Researcher: The target is an SCP2 domain-containing protein from Candidatus Lokiarchaeota archaeon.

Target sequence: MNGSQNENLIGFASLMHNQFVRPLENSEKFKERYKDVNLQLFFNITDASHSAVLILKNGIIDIEGIAQVDKDELEKARNQCDAMVETDMKTFVTMNDMSMIKTLGKIISGKLKIKGGKHLKLLQELRVLAEEEDAQDFF

Starting minibinder: SKKVPETPDRREILKEIAETVVKLAPYIFGGLSAAEVRGEVNIFLKQHETVKNEELEKLLKKLRKLLEEEERS

Here is the predicted structure of the unmutated complex.
Amino acid sequence: MNGSQNENLIGFASLMHNQFVRPLENSEKFKERYKDVNLQLFFNITDASHSAVLILKNGIIDIEGIAQVDKDELEKARNQCDAMVETDMKTFVTMNDMSMIKTLGKIISGKLKIKGGKHLKLLQELRVLAEEEDAQDFF
Amino acid sequence: SKKVPETPDRREILKEIAETVVKLAPYIFGGLSAAEVRGEVNIFLKQHETVKNEELEKLLKKLRKLLEEEERS
Repeated sequence: MNGSQNENLIGFASLMHNQFVRPLENSEKFKERYKDVNLQLFFNITDASHSAVLILKNGIIDIEGIAQVDKDELEKARNQCDAMVETDMKTFVTMNDMSMIKTLGKIISGKLKIKGGKHLKLLQELRVLAEEEDAQDFF
Repeated sequence: SKKVPETPDRREILKEIAETVVKLAPYIFGGLSAAEVRGEVNIFLKQHETVKNEELEKLLKKLRKLLEEEERS
């Protein structure tokens, strides 16, 4: 089991952990729905102090942060993960609200790089489920 | 700015752009049907009726290059 409590859960990586791991790690819907899913999704946010890898492994979800200065670890993640989104923070936070054509424009201009995008439908599904689990929480 | 006339050449360029985007969508967006992709392309094309043919050719070239990169990886 990968530990989520490390020094690199900072900034963007911490935000990703709060968005996905906290609402889903104890969700029975998540565990059952994703029990056979094994994927790593690399979010390389070039203007953040830390990037993040979202890890799905047999109904377990976690975030590992990577310091942006750690070029060796970033390159390992780029080569090992099943998908990658490489962009700046502004583009990343607006992606879910962008039309397909605007997204293509960002890719063509070099502001957004995507690899393994067939797996990014999963990210949208996780975001929706995470929001549903948070809505049931009154704290 | 004026709408560019709808010539056979322009229609062919627009058709090839749409076909290329439909092929790209599974690699980049995942989960979109061909009908959804064509709908988005149609909206784009209507919003760009003033764009000259040479600019559309440049766009098509970039889209084809991106598709080649995705098919290679």

Modeller: All structures and binding effects here are predicted, and none is measured.

Researcher: Could the binder substitutions I28Y and L32M boost affinity?

Modeller: Yes, they likely do, and this variant becomes the parent, the best design so far. In helix 1, I28 touches target I107, while the larger Y28 also reaches L104 and I114. In the following loop, M32 rests against target M100, which L32 only grazes. Either could help by burying hydrophobic surface.

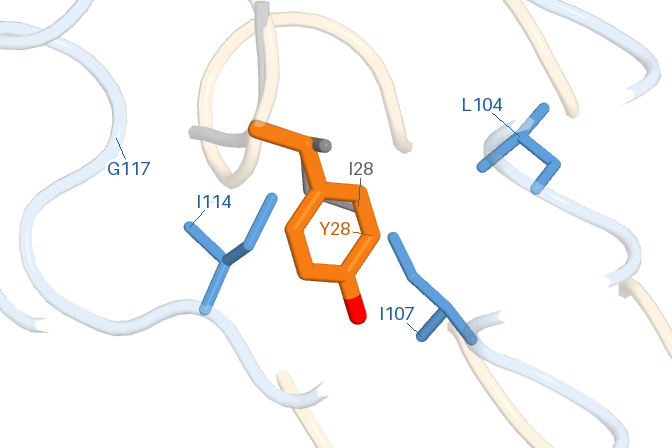
I28Y near target L104, I107 and I114, with the old side chain gray, the new one orange and target residues blue. These views use one predicted model apiece and draw its polar contacts as dashes; a bond that most other predictions lack is treated as absent in the text.

Researcher: Should reverting with Y28I bind worse than the parent?

Modeller: Yes, it is predicted to be worse. Isoleucine keeps target I107 but loses L104 and I114, suggesting that the ring's reach matters in this setting. Y28 stays.

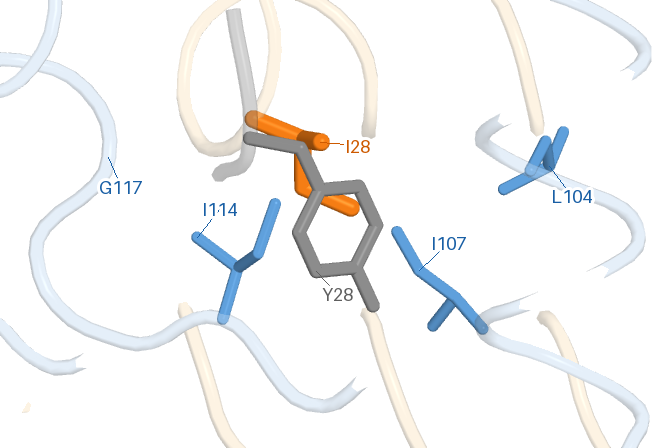
Y28I near target L104, I107 and I114.

Researcher: Would Y28F with E40A hurt binding?

Modeller: Yes, it's predicted to hurt badly, leaving no reliable bound structure. The pair removes the tyrosine hydroxyl and the helix 2 glutamate lying against target M100. Their effects can't be separated.

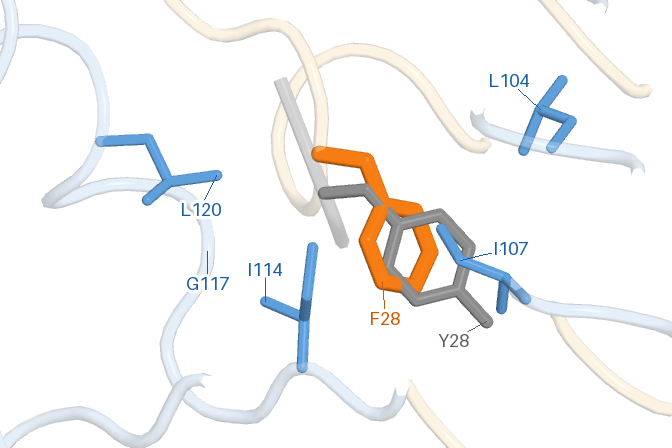
Y28F near target L104, I107 and I114.

Researcher: Could L63R strengthen binding?

Modeller: No, it likely weakens it greatly, and the binder's placement becomes uncertain. L63 in helix 3 touches target I108, and a charged arginine is probably costly to bury against that nonpolar surface.

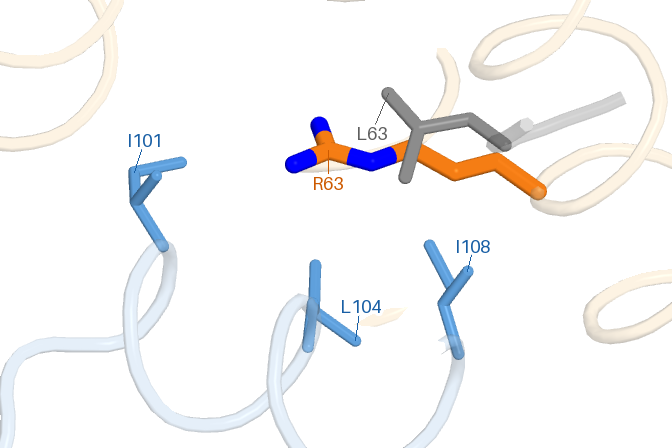
L63R near target I101, L104 and I108.

Researcher: Should Y28I with F29H bind worse than the parent?

Modeller: No, it should bind far better, and it becomes the parent. Loop residue F29 lies against target M100, T103 and L104. H29 instead hydrogen-bonds to the M98 backbone and touches S99 and M100. Binder I28 now meets target M100, L104 and I107, and binder E40 gains a hydrogen bond to the target's I101 backbone, though some contacts elsewhere disappear. Since Y28I alone is unfavorable, histidine appears to drive the gain, perhaps by reseating the binder.

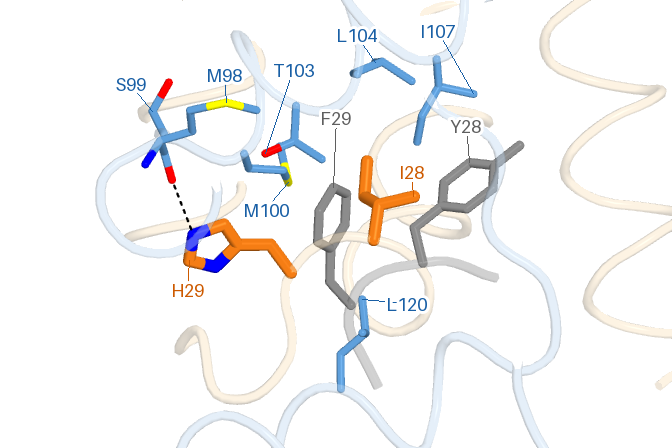
Y28I and F29H near target M98, S99, M100, L104 and I107.

Researcher: Would H29R with K62I hurt?

Modeller: Yes, it's predicted to. R29 keeps the hydrogen bond to target M98 and adds one to the N96 backbone. But in helix 3, I62 cannot make lysine's bond to the target's I108 backbone, and binder F44 and L63 lose hydrophobic contacts. Those losses may outweigh the addition.

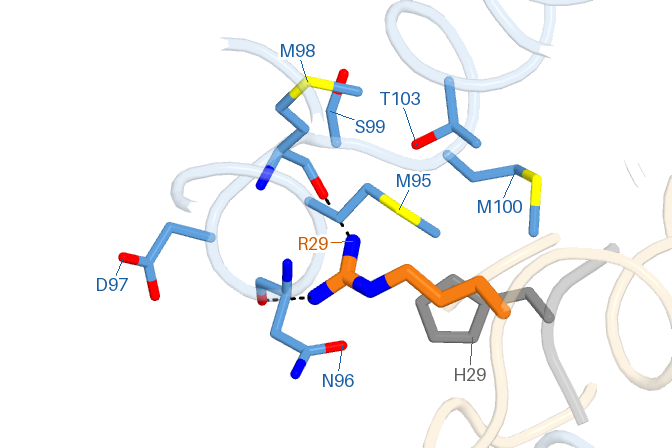
H29R near target N96, M98 and M100.

Researcher: Could G30S with E70Q improve affinity?

Modeller: No, it likely falls sharply, with no dependable complex. Loop residue G30 only brushes target K121, but may allow a turn that other residues resist. E70 in helix 3 touches target K115 and hydrogen-bonds to the G116 and G117 backbone, where its charge may matter.

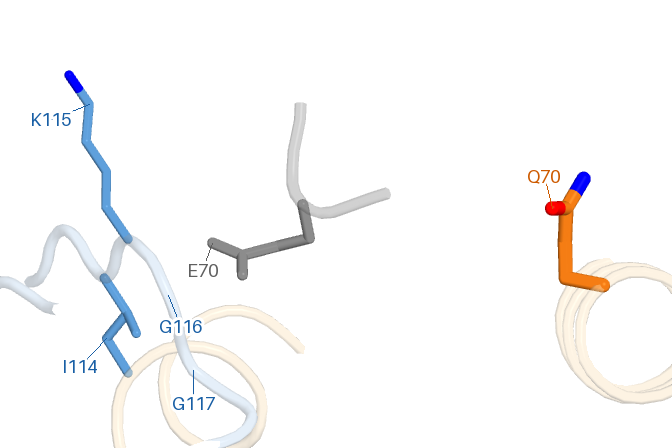
E70Q, laid onto the parent's pose, near target K115, G116 and G117.

Researcher: Should G31L with Q47E bind worse?

Modeller: Yes, far worse in the prediction. Loop residue 31 goes from grazing target K121 to touching Q124, while 47 in helix 2 loses its faint contact with I101. Binder F44 also leaves target L104, and K62 loses its hydrogen bond. The loop may need glycine's flexibility.

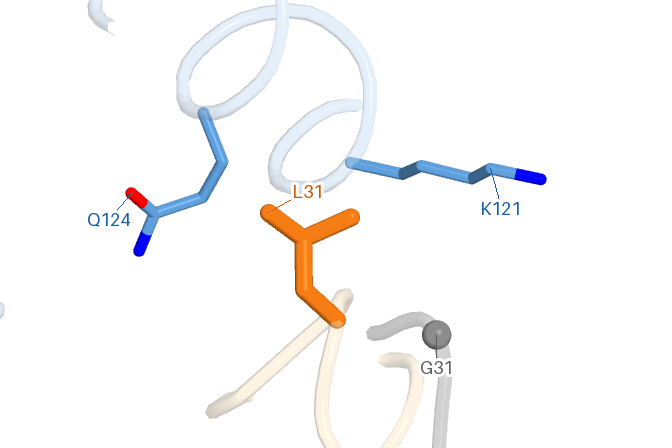
G31L near target K121 and Q124.

Researcher: Would G30R with E70D hurt?

Modeller: Yes, it's predicted to hurt severely, and no convincing complex forms. Aspartate keeps the charge but may be too short to reach target G116 and G117. The glycine is again replaced too, so the cause stays open.

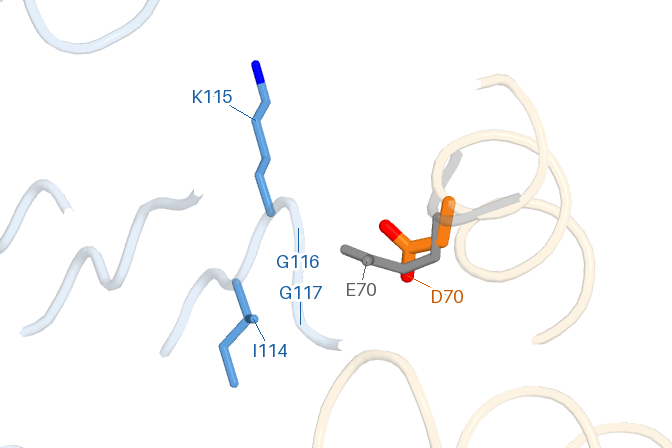
E70D, laid onto the parent's pose, near target K115, G116 and G117.

Researcher: Could G31D with L66I boost binding?

Modeller: No, it likely drops steeply, with no trustworthy placement. Aspartate might restrict the loop near target K121. Isoleucine, branched close to the backbone, might fit helix 3 and target I107 less well than L66 does.

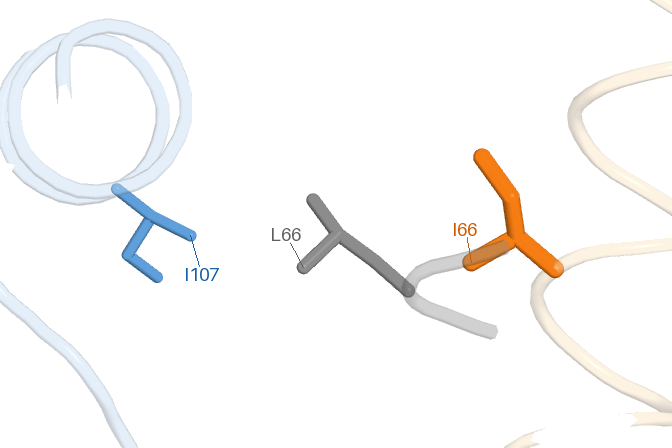
L66I, laid onto the parent's pose, near target I107.

Researcher: Should P26F with K62R bind worse?

Modeller: Yes, the predicted loss is large. R62 preserves lysine's contacts with target I108. P26 in helix 1 skims target G117 and K118, whereas F26 makes no lasting contact. Binder E70 also loses its hold on target K115 and G116, so replacing proline may disturb this edge of the interface.

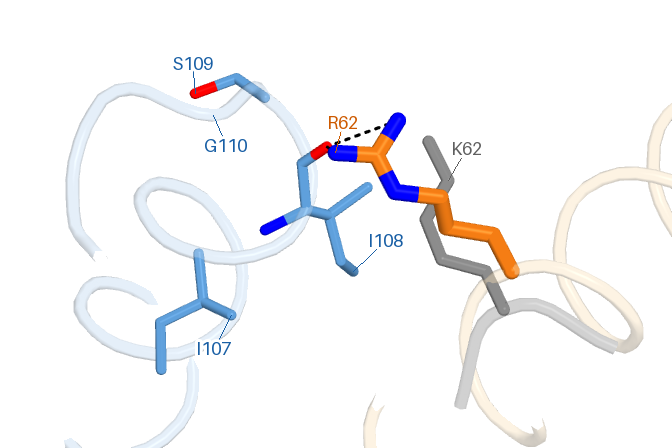
K62R near target I107 and I108.

Researcher: Would L66Y hurt?

Modeller: No, it should help, actually, and this is the new parent. Like leucine, Y66 rests on target I107, while binder K62 lets go of I108. The ring may cover I107 better, though the contacts alone don't explain the gain.

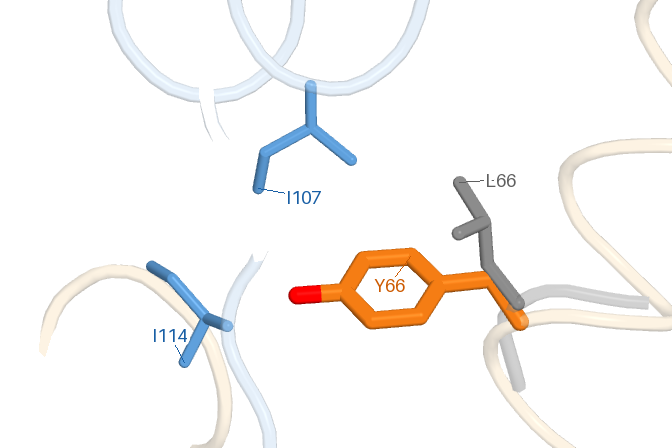
L66Y near target I107 and I114.

Researcher: Could L14K raise affinity?

Modeller: No, it likely lowers it greatly. Neither residue at this helix 1 position holds onto the target, so contacts offer no explanation. Lysine may disrupt the binder's own hydrophobic packing.

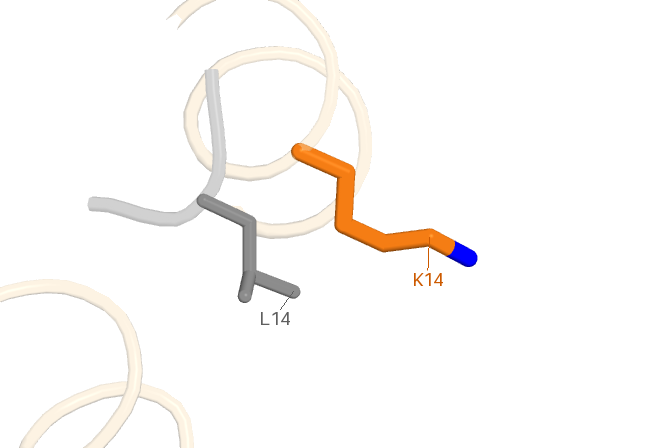
L14K, with no target residue close enough to draw.

Researcher: Should T20V with H29K bind worse?

Modeller: Yes, much worse, as modelled. Position 20 in helix 1 stays off the target. K29 touches target N96 but gives up histidine's bond to M98 and its contacts with S99 and M100. Binder I28 and F44 both leave target L104, suggesting a looser fit.

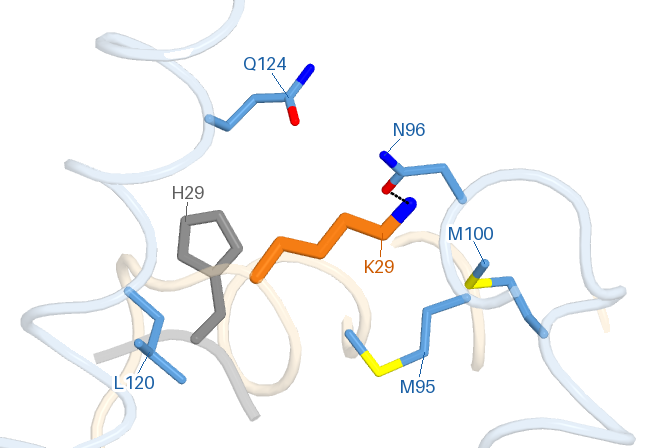
H29K near target N96 and M100, with the old binder laid onto the new pose.

Researcher: Would E40M hurt?

Modeller: Yes, it's predicted to hurt greatly, leaving the binding mode unresolved. E40 hydrogen-bonds to the backbone of target M100 and I101, near the start of a helix, where exposed amide groups welcome a carboxylate. Methionine probably cannot provide that cap.

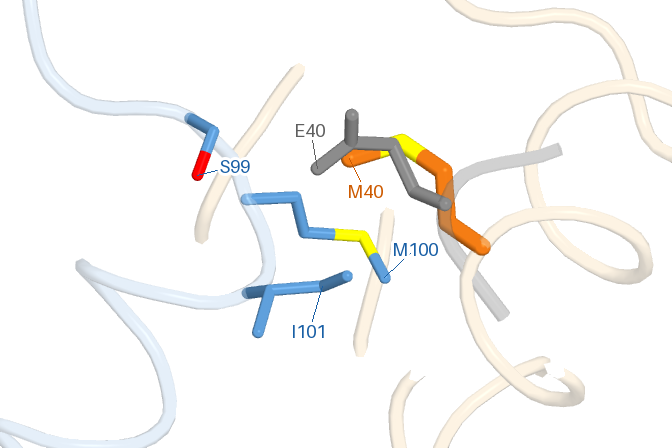
E40M near target S99, M100 and I101.

Researcher: Could H29K with K52S improve binding?

Modeller: No, it likely reduces it. Loop position 52 has no stable target contact either way. Here K29 bonds to the backbone of target N96 and M98, yet binder F44 loses target L104 and L63 loses I108. Again, an extra hydrogen bond may not repay lost packing.

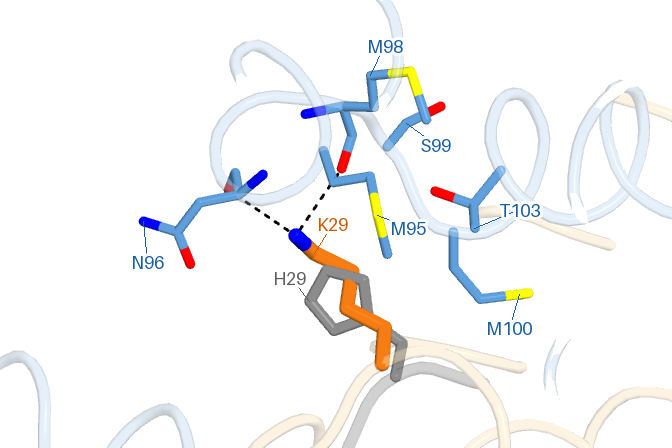
H29K near target N96, M98, S99 and M100.

Researcher: Should F44V with L63F bind worse?

Modeller: Yes, it is expected to be far worse, without a credible bound structure. F44 in helix 2 spans target I101, L104 and I108, and L63 shares the latter two. Valine could leave a gap, and the new ring could crowd its neighbors.

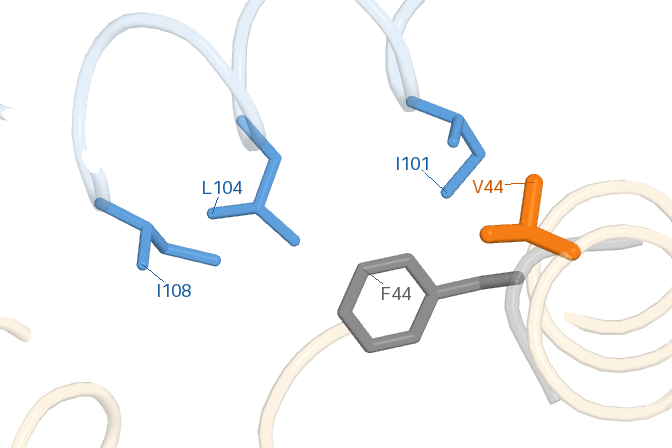
F44V, laid onto the parent's pose, near target I101, L104 and I108.

Researcher: Would Y27R with L63F hurt?

Modeller: Yes, it's predicted to hurt a lot. In helix 1, Y27 lies against target K118, while R27 shifts to G117, possibly repelled by the lysine. F63 keeps leucine's contacts, but binder F44 loses target L104 and L59 loses I108, which may reflect crowding.

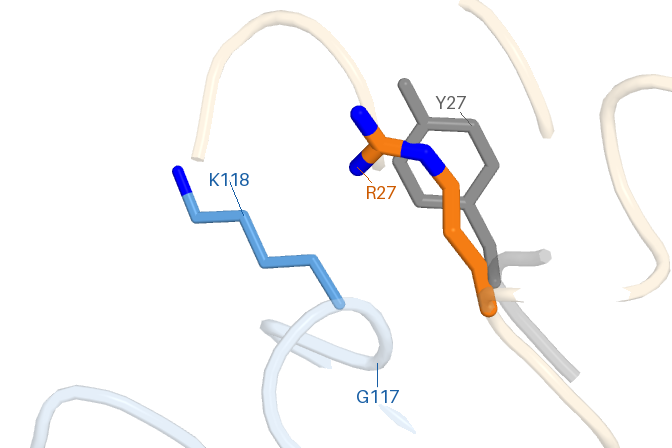
Y27R near target G117 and K118.

Researcher: Which design comes out best?

Modeller: The one carrying F29H, L32M and L66Y, with isoleucine back at 28. It is predicted to bind far better than the start, with a confidently modelled interface.

Final sequence: SKKVPETPDRREILKEIAETVVKLAPYIHGGMSAAEVRGEVNIFLKQHETVKNEELEKLLKKLRKYLEEEERS

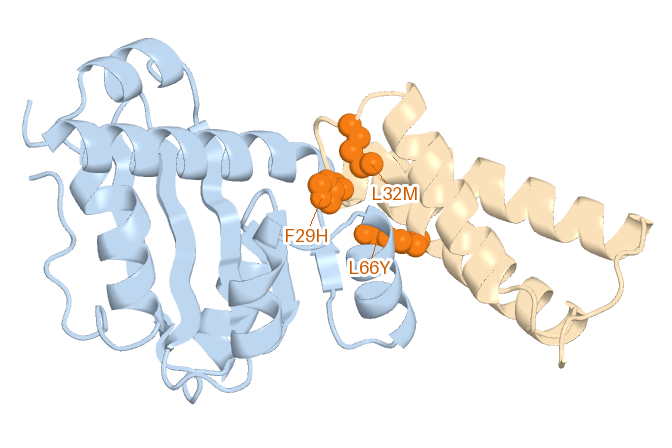
The final complex, with the target pale blue, the binder pale orange and side chains that differ from the start as orange spheres.

Researcher: What does this target want from a binder?

Modeller: The predictions favor nonpolar cover for the target helix bearing M100, I101, L104, I107 and I108. The binder supplies it with V21, I28, M32, L59 and L63, plus the aromatic F44 and Y66, while Y27 lies against target K118.

Around that patch, they favor side chains that hydrogen-bond to target backbone: histidine at 29 for M98, glutamate at 40 for M100 and I101, and glutamate at 70 for G116 and G117.

They argue against a positive charge at 14 or 63, and against losing the carboxylate at 40. With less certainty, since those substitutions come in pairs, they also disfavor lysine or arginine at 29, a ring at 63, and replacing P26, Y27, G30, G31, F44 or E70.